Designing a nanobody against an ArsR family regulator

How does a binder grip a surface made largely of side chains that are comfortable in water? The site on this target, an ArsR family transcriptional regulator from Bacteriovoracales, mixes charged and polar groups with a few aromatic and aliphatic ones across helices, strands and loops. Any polar group that a binder covers gives up hydrogen bonds to water, and the new interface has to repay that cost.

The target sequence: MNKVLKKAPIVAENLKLLAHEGRLKILCFLCDGEKSVSELEELTQLSQSQISQYLKKFEDKKIVRIRKDGKWSYYQICDQKMYSLIQSLHDIYCN

The starting nanobody: QVQLQESGGGLVQPGGSLRLSCAASGTSSRLYVMGWYRQAPGKERELVASISYFGTIKYAESVEGRFTISRDNVKNTLYLQMNSLKPEDTAMYYCRDHFSGSWGQGTQVTVSS

Folding the sequences together gives this model.
């Protein structure tokens, strides 16, 4: 119990990141493999500017990382706890 | 960090079959996208097949229809079923965890009469 109470601020912050449909969609697709901004635009139907804004926020919080391949940027989820949380949501709601 | 151990390579005749395994250890979390890669002498390492936790699969064109990738999330094991093997499939085969970027040590597949 004491460990859960100490983690509450961190967990609440992560849950706030997921409490937005656009951000949740992007992270869900990133859990299925790395994606470019163009791929995410096609998959989510969000604008490029919205996607770039959300990805910047995720990168600043070290939730995603960028891989450069020529002029293309690919984003990959790199936070194991966030990945596990998204997987749990998938198991709960999509199974 | 995740540790990857390949097995199941060997010498087979053209048209034969092999099943590669990759055991993953050293992690308590669910595995991300996993892949099989191969490297023939004098060539660069190339993706053969990949599979996500959700079951999204990709194959190299040269192996599609002959190879089948699968995973056992309970055992944390990745498999590659290789059928209708050709001399061109001769290579060192590597397992990769795309989350960490970790590689196994490889298992040799040799297709020769």
């Amino acid at each position: 119990m004491n460990k859960v109470l100490k983690k509450a601020p961190i967990v609440a912050e992560n849950l706030k990141l997921l409490a937005h449909e656009g951000r949740l969609k992007i992270l869900c697709f990133l859990c299925d493999g790395e994606k470019s901004v163009s791929e995410l635009e096609e998959l989510t139907q969000l604008s490029q500017s919205q996607i770039s804004q959300y990805l910047k926020k995720f990168e600043d919080k070290k939730i995603v990382r960028i891989r450069k391949d020529g002029k293309w940027s690919y984003y990959q989820i790199c936070d194991q706890k966030m990945y596990s949380l998204i997987q749990s949501l998938h198991d709960i709601y999509c199974n | 960090q995740v540790q990857l151990q390949e097995s199941g390579g060997g010498l087979v005749q053209p048209g034969g079959s092999l099943r590669l395994s990759c055991a993953a250890s050293g992690t308590s979390s669910r595995l991300y996208v996993m892949g099989w890669y191969r490297q023939a002498p004098g060539k660069e390492r190339e993706l053969v097949a990949s599979i996500s936790y959700f079951g999204t699969i990709k194959y190299a064109e040269s192996v599609e229809g002959r190879f089948t990738i699968s995973r056992d999330n309970v055992k944390n094991t990745l498999y590659l079923q290789m059928n209708s093997l050709k001399p061109e499939d001769t290579a060192m085969y590597y397992c990769r965890d795309h989350f960490s970027g970790s590689w196994g040590q490889g298992t040799q597949v040799t297709v020769s009469s």

Every structure and outcome here comes from a computer's prediction of the complex, and none is measured. Residues are numbered sequentially along each chain, without an antibody numbering scheme. Each mutant is made from the best design so far, called the current lead, and compared with it. The first lead is the starting nanobody, whose binding loops, CDR1 to CDR3, have no reliable placement on the target.

1. Is the mutant with tyrosine 32 to lysine, in CDR1, predicted to be a poorer binder than the current lead? Yes, a poorer one. An aromatic ring gives way to a flexible, positively charged chain, but neither design docks reliably, so no contact explains the loss.

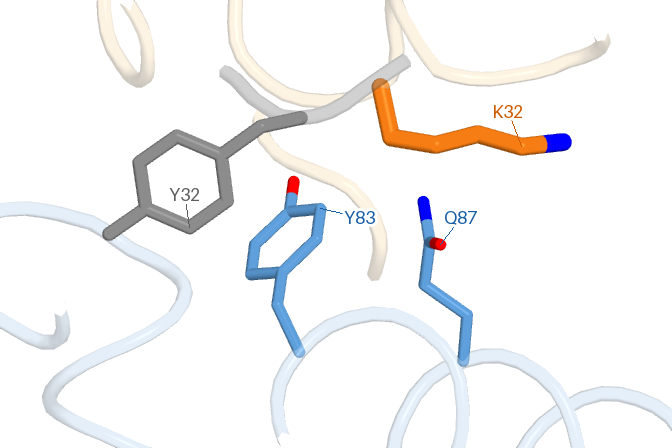
Tyrosine 32 to lysine, with the old binder laid onto the new pose, the old side chain gray, the new one orange, and target Tyr83 and Gln87 blue. Dashes in these pictures mark polar contacts in a single prediction; the description keeps to bonds found in a majority of the models.

2. Would one expect glycine 101 to leucine, in CDR3, to weaken binding? No, comparable binding is expected. The added hydrophobic side chain leaves the nanobody's placement uncertain, and Gly101 stays.

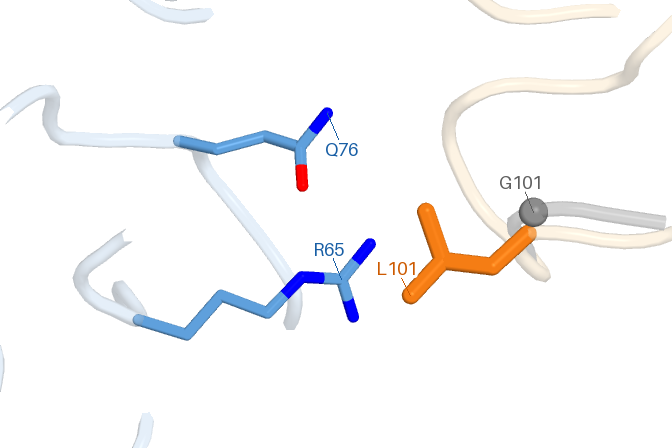
Glycine 101 to leucine, with target Arg65 and Gln76.

3. Does phenylalanine 99 to valine, in CDR3, make the modelled binder less effective? Yes, less effective. A large ring becomes a small branched group, with no dependable pose before or after to show why that hurts. The edit is set aside.

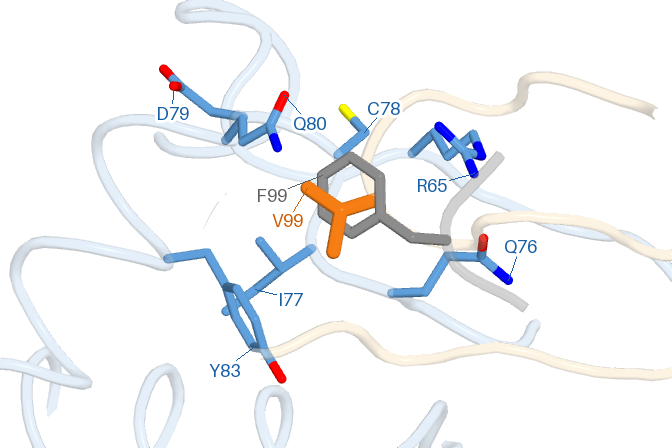
Phenylalanine 99 to valine, with target Arg65, Gln76 to Gln80, and Tyr83.

4. Will tyrosine 32 to lysine together with glycine 101 to leucine let the binder engage more strongly? No, it is predicted to engage less strongly. This agrees with the two edits tested separately, and the docking remains unresolved.

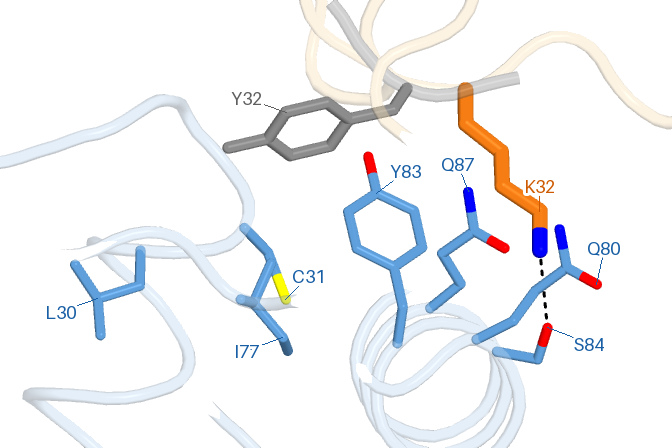
Tyrosine 32 to lysine in the double mutant, with target residues including Gln80, Tyr83, Ser84 and Gln87.

5. Would tyrosine 32 to asparagine, paired with serine 52 to glycine in CDR2, count as affinity maturation? No, the pair erodes predicted affinity. Both side chains shrink, but without a trustworthy pose or separate tests, the loss cannot be assigned to either.

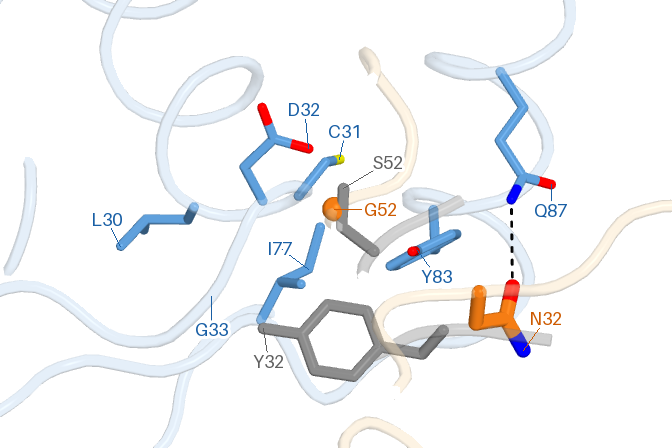
Tyrosine 32 to asparagine and serine 52 to glycine, with target residues including Cys31, Asp32 and Tyr83.

6. Is the mutant with tyrosine 32 to glutamine a poorer binder than the current lead? Yes, it is computed to be poorer. Like lysine, a neutral amide fails to stand in for the ring in this background, though there are no reliable contacts to say why. The starting design remains the lead.

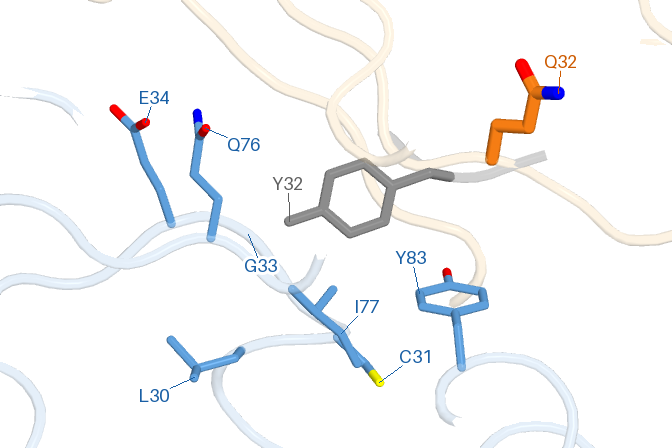
Tyrosine 32 to glutamine, with target residues including Cys31, Gly33, Ile77 and Tyr83.

7. Is weaker binding predicted for valine 33 to leucine, in CDR1, combined with phenylalanine 99 to valine? No, better binding is predicted, and both edits enter the current lead. A credible pose now appears. The binder's Leu33 rests against target Gly33, while its Val99 nestles among target Cys78, Asp79, Gln80 and Tyr83 and makes a backbone hydrogen bond to Arg65. The longer leucine may reach a glycine surface that valine cannot. Since Val99 alone loses ground, Leu33 makes the difference in its company, but whether Leu33 needs Val99 is untested.

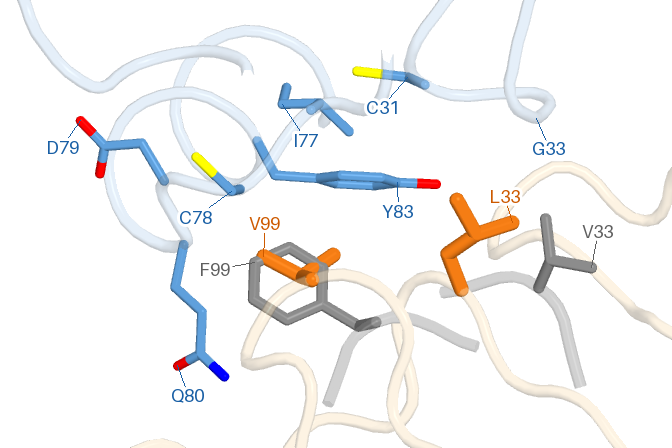
Valine 33 to leucine and phenylalanine 99 to valine, with target residues including Gly33, Cys78, Gln80 and Tyr83.

8. Does tyrosine 32 to lysine render this lead less effective at binding? No, it is modelled as more effective, and the edit is kept. Tyr32 lies against target Tyr83 and Ser84, hydrogen bonding to both. Lys32 loses the backbone bond to Tyr83 but keeps the bond to Ser84 and extends the packing to Gln80 and Gln87. Nearby, binder Arg30 gains a salt bridge with target Asp91, and binder Leu31 a backbone hydrogen bond to target Gln87. The same edit hurts the starting design, so its benefit probably depends on the pose that arrives with Leu33 and Val99.

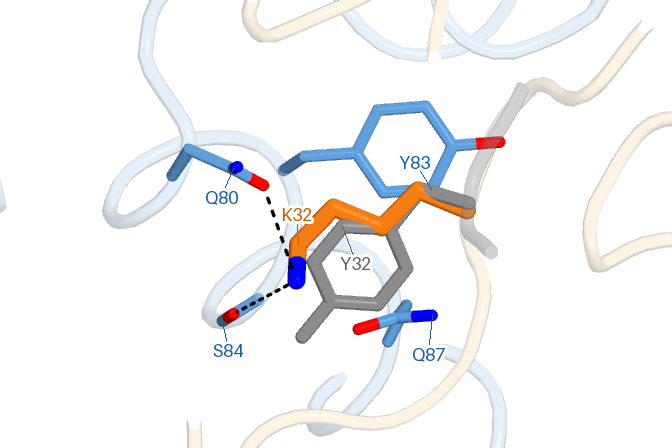
Tyrosine 32 to lysine, with target Gln80, Tyr83, Ser84 and Gln87.

9. Will valine 99 to aspartate let the binder engage more strongly? No, less strongly in the prediction, so Val99 stays. Asp99 holds none of valine's contacts, plausibly because a carboxylate is costly to bury beside target Asp79. The pose shifts: binder Arg30 gains hydrogen bonds to target Ser84, Gln87 and Ser88, but Leu31 loses its bond to Gln87, and Lys32 loses its bond to Ser84 and its contact with Gln80.

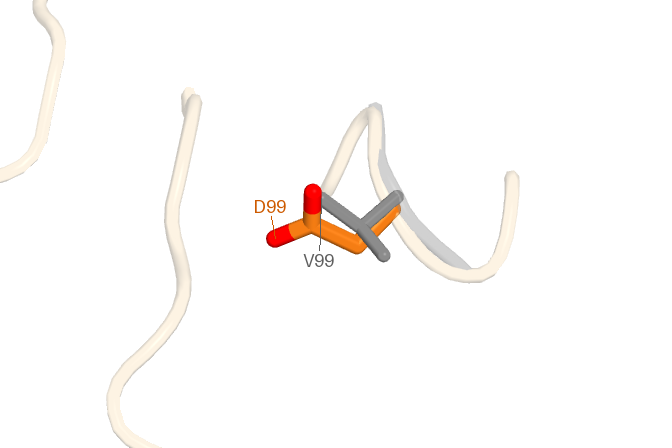
Valine 99 to aspartate, with the old binder laid onto the new pose and no target residue near enough to draw.

10. Would leucine 33 to asparagine be considered an affinity-maturing edit? No, it sharply erodes computed affinity. The lead's Leu33 sits against target Gly33 and Tyr83, whereas the mutant has no dependable placement. Asparagine is similar in size but polar, which suggests that this spot needs a nonpolar surface.

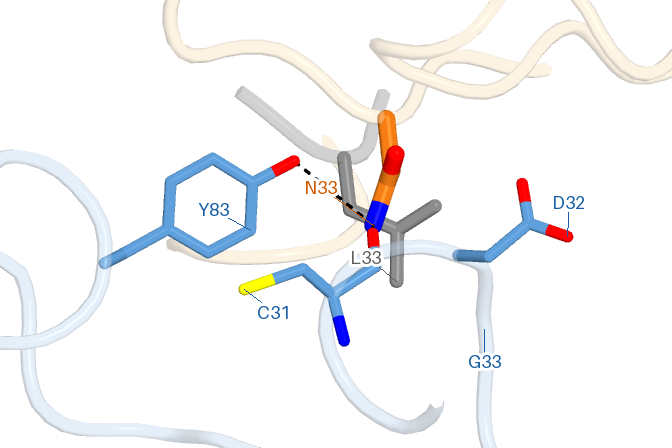
Leucine 33 to asparagine, with target Cys31, Asp32, Gly33 and Tyr83.

11. Is the mutant with histidine 98 to tyrosine, in CDR3, a poorer binder than the current lead? Yes, it is predicted to be far poorer. His98 makes a backbone hydrogen bond to target Arg65, and with Tyr98 the whole pose becomes uncertain. The larger ring may disturb the loop, but a backbone contact alone does not explain so large a loss.

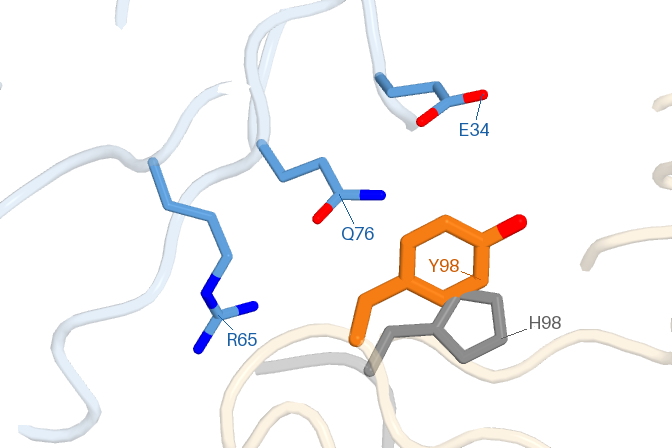
Histidine 98 to tyrosine, with target Glu34, Arg65 and Gln76.

12. Would one expect tyrosine 53 to asparagine, in CDR2, to weaken binding? Yes, weaker binding is predicted. Tyr53 lies along target Tyr83, Gln87 and Asp91, with a backbone hydrogen bond to Tyr83 and a further bond to Asp91. Asn53 still touches Tyr83 and bonds to Gln87, but seems too short to reach Asp91. Binder Arg30 also loses its salt bridge and Leu31 its backbone bond, so the ring may help position CDR1.

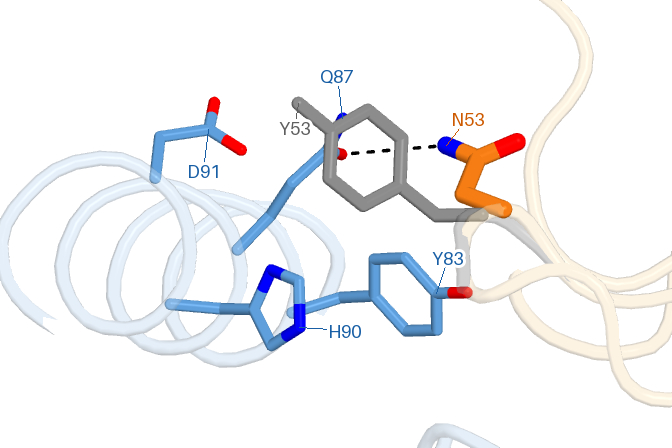
Tyrosine 53 to asparagine, with target Tyr83, Gln87, His90 and Asp91.

13. Does phenylalanine 54 to alanine, in CDR2, make the binder less effective? Yes, much less effective as modelled. Phe54 presses against target Cys31 and His90, and with alanine the nanobody no longer docks convincingly. A methyl group presumably cannot cover the surface that the ring buries.

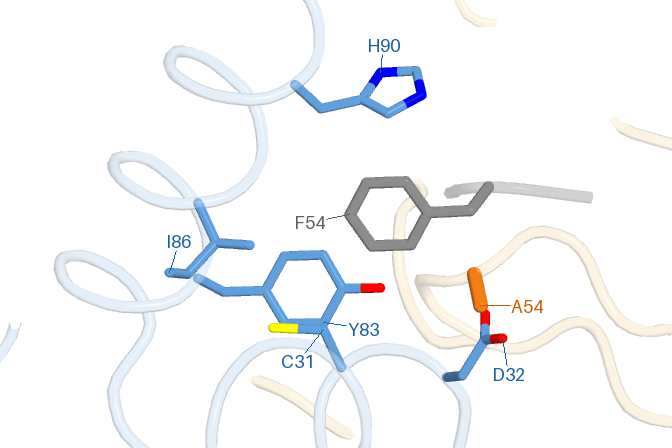
Phenylalanine 54 to alanine, with the mutant laid onto the earlier pose beside target Cys31, Asp32, Tyr83, Ile86 and His90.

14. Will glycine 101 to phenylalanine let the binder engage more strongly? No, about as strongly by prediction, so the current lead is unchanged. Gly101 only grazes target Arg65, while Phe101 lies against Arg65 and Cys78. However, binder Lys32 lets go of target Ser84, and binder His98 loses its bond to Arg65. The gains and losses may simply cancel.

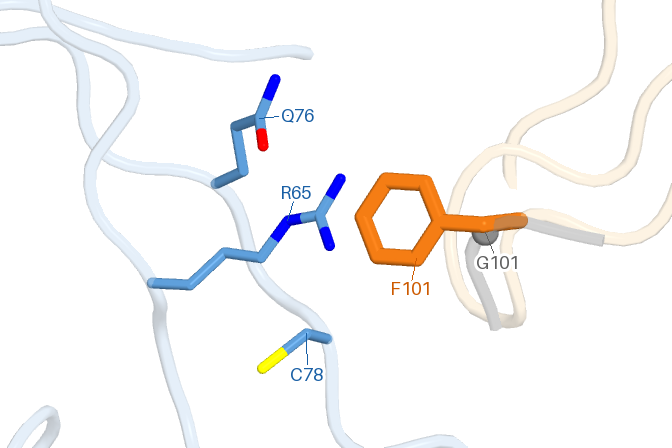
Glycine 101 to phenylalanine, with target Arg65, Gln76 and Cys78.

15. Would lysine 32 to valine count as affinity maturation? No, predicted affinity falls steeply. Lys32 spans target Gln80, Tyr83, Ser84 and Gln87 and hydrogen bonds to Ser84, whereas the valine mutant cannot be placed reliably. A short, branched side chain probably lacks the reach and polar tip that suit this helix face.

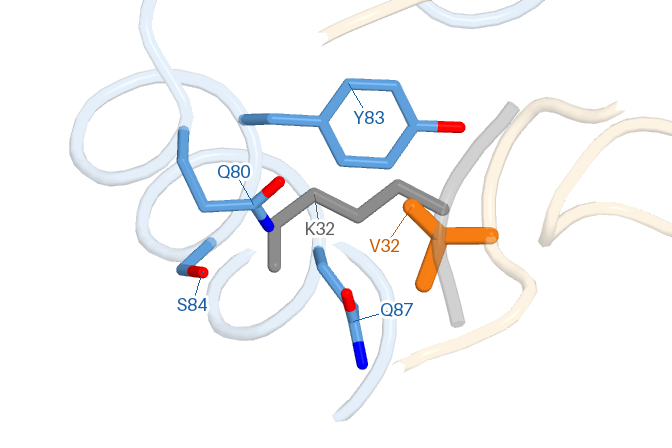
Lysine 32 to valine, with target Gln80, Tyr83, Ser84 and Gln87.

16. Is the mutant with histidine 98 to leucine a poorer binder than the current lead? No, it is computed to be a better one, and it takes the lead. Leu98 keeps the backbone hydrogen bond to target Arg65. Binder Val99 gains contact with target Ile77, although Lys32 parts from target Ser84. The benefit looks indirect: leucine may let CDR3 settle more snugly than either histidine or tyrosine does.

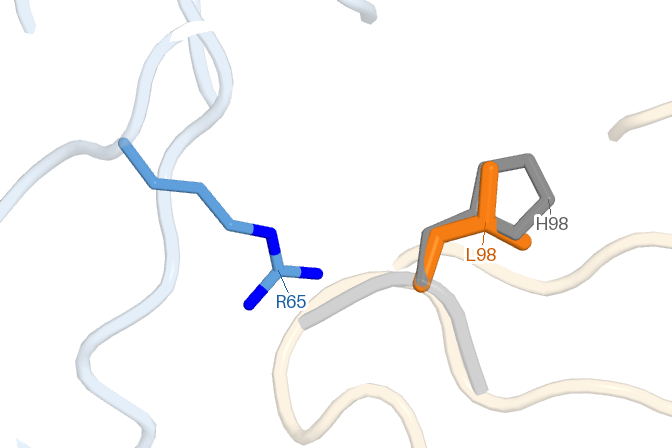
Histidine 98 to leucine, with target Arg65.

17. Is weaker binding expected from arginine 30 to threonine together with lysine 32 to phenylalanine, both in CDR1? Yes, far weaker binding is predicted. Arg30 touches target Gln87, hydrogen bonds to Ser88 and pairs with Asp91, while Thr30 makes no lasting contact. Phe32 retains lysine's packing against target Gln80 and Tyr83, adding Ser84 and a backbone bond to Tyr83. Binder Tyr53 also stops packing against Asp91. The missing salt bridge is a reasonable suspect, but this mutant cannot separate the two edits.

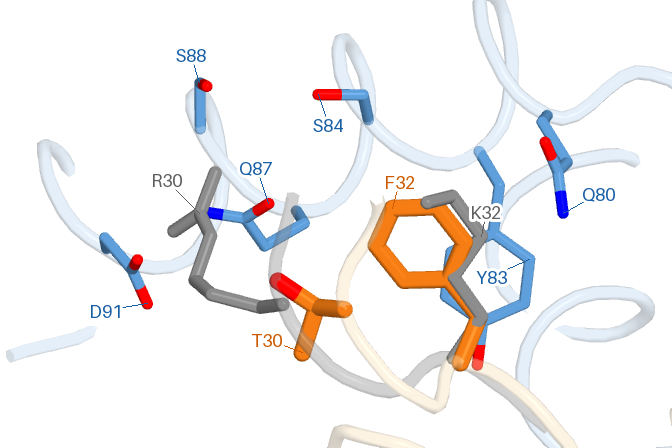
Arginine 30 to threonine and lysine 32 to phenylalanine, with target Gln80, Tyr83, Ser84, Gln87, Ser88 and Asp91.

18. Does threonine 56 to histidine, in CDR2, render the binder less effective? No, it is predicted to be more effective, and the edit is carried forward. Both residues lean on target Asp32, but histidine directs its hydrogen bond to that residue's backbone, which may suit the target loop better. In CDR3, Leu98 gains a backbone bond to target Gln76 as Val99 loses its bond to Arg65, so the benefit need not be wholly local.

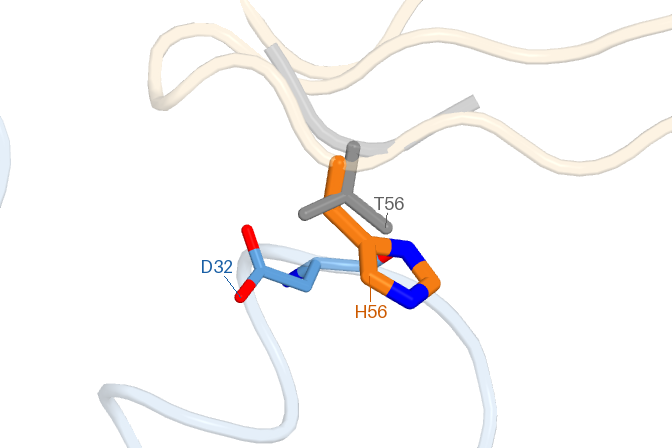
Threonine 56 to histidine, with target Asp32.

19. Will arginine 30 to serine let the binder engage more strongly? No, the modelled engagement is weaker, and Arg30 stays. Arginine hydrogen bonds to target Ser88 and the backbone of Ser84, rests on Gln87 and forms the salt bridge with Asp91. Serine merely brushes Gln87. Binder Leu31 and Leu98 lose their bonds to target Gln87 and Gln76, and Ser100 leaves target Gln80, though Val99 regains its bond to Arg65. Length and positive charge both seem useful here.

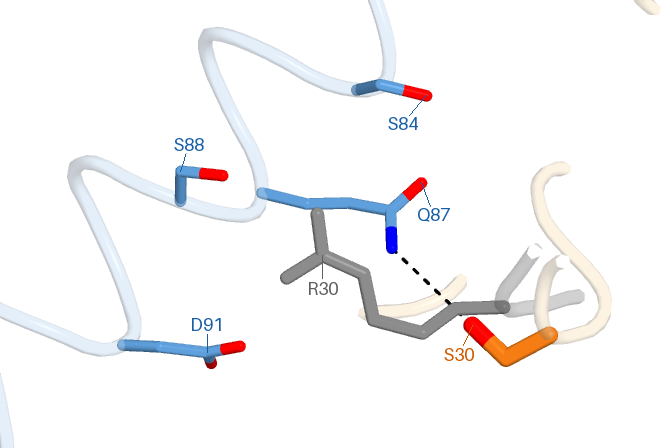
Arginine 30 to serine, with target Ser84, Gln87, Ser88 and Asp91.

The best design is mutant 18, which carries tyrosine 32 to lysine, valine 33 to leucine, threonine 56 to histidine, histidine 98 to leucine and phenylalanine 99 to valine. It is predicted to bind far better than the start, with moderate confidence in its interface.

Its sequence: QVQLQESGGGLVQPGGSLRLSCAASGTSSRLKLMGWYRQAPGKERELVASISYFGHIKYAESVEGRFTISRDNVKNTLYLQMNSLKPEDTAMYYCRDLVSGSWGQGTQVTVSS

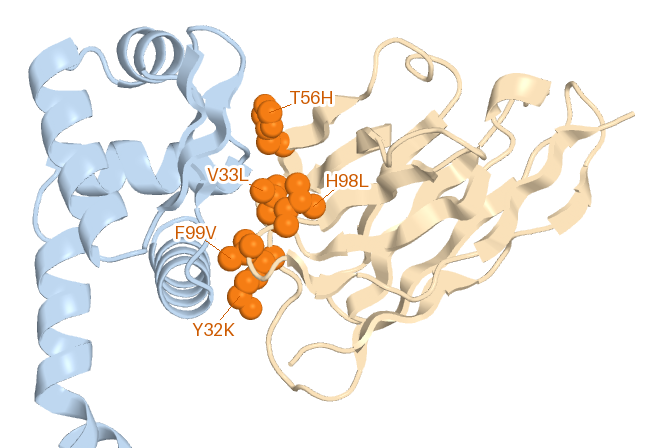
The final complex, with the target pale blue, the binder pale orange and the side chains that differ from the start as orange spheres.

What does this target want from a binder? The predictions favor nonpolar and aromatic packing around its Tyr83. The binder supplies Leu33 against target Gly33, Phe54 between target Cys31, Ile86 and His90, and, in company with Leu33, a compact Val99 against target Ile77, Cys78 and Gln80. Along the target helix, they favor long side chains with polar ends: Arg30 and Tyr53 reach target Asp91, and Lys32 lies over target Gln80 and Tyr83 once the pose is established. At the edges, binder Ser52 and His56 hydrogen bond to target Asp32, while an aliphatic Leu98 suits the stretch of backbone that meets target Arg65 and Gln76.

The same predictions argue against a polar amide at binder position 33, a negative charge at 99, tyrosine at 98, and short replacements at 30, 32, 53 or 54. Extra hydrophobic bulk at 101 brings no computed gain, even when it adds contacts.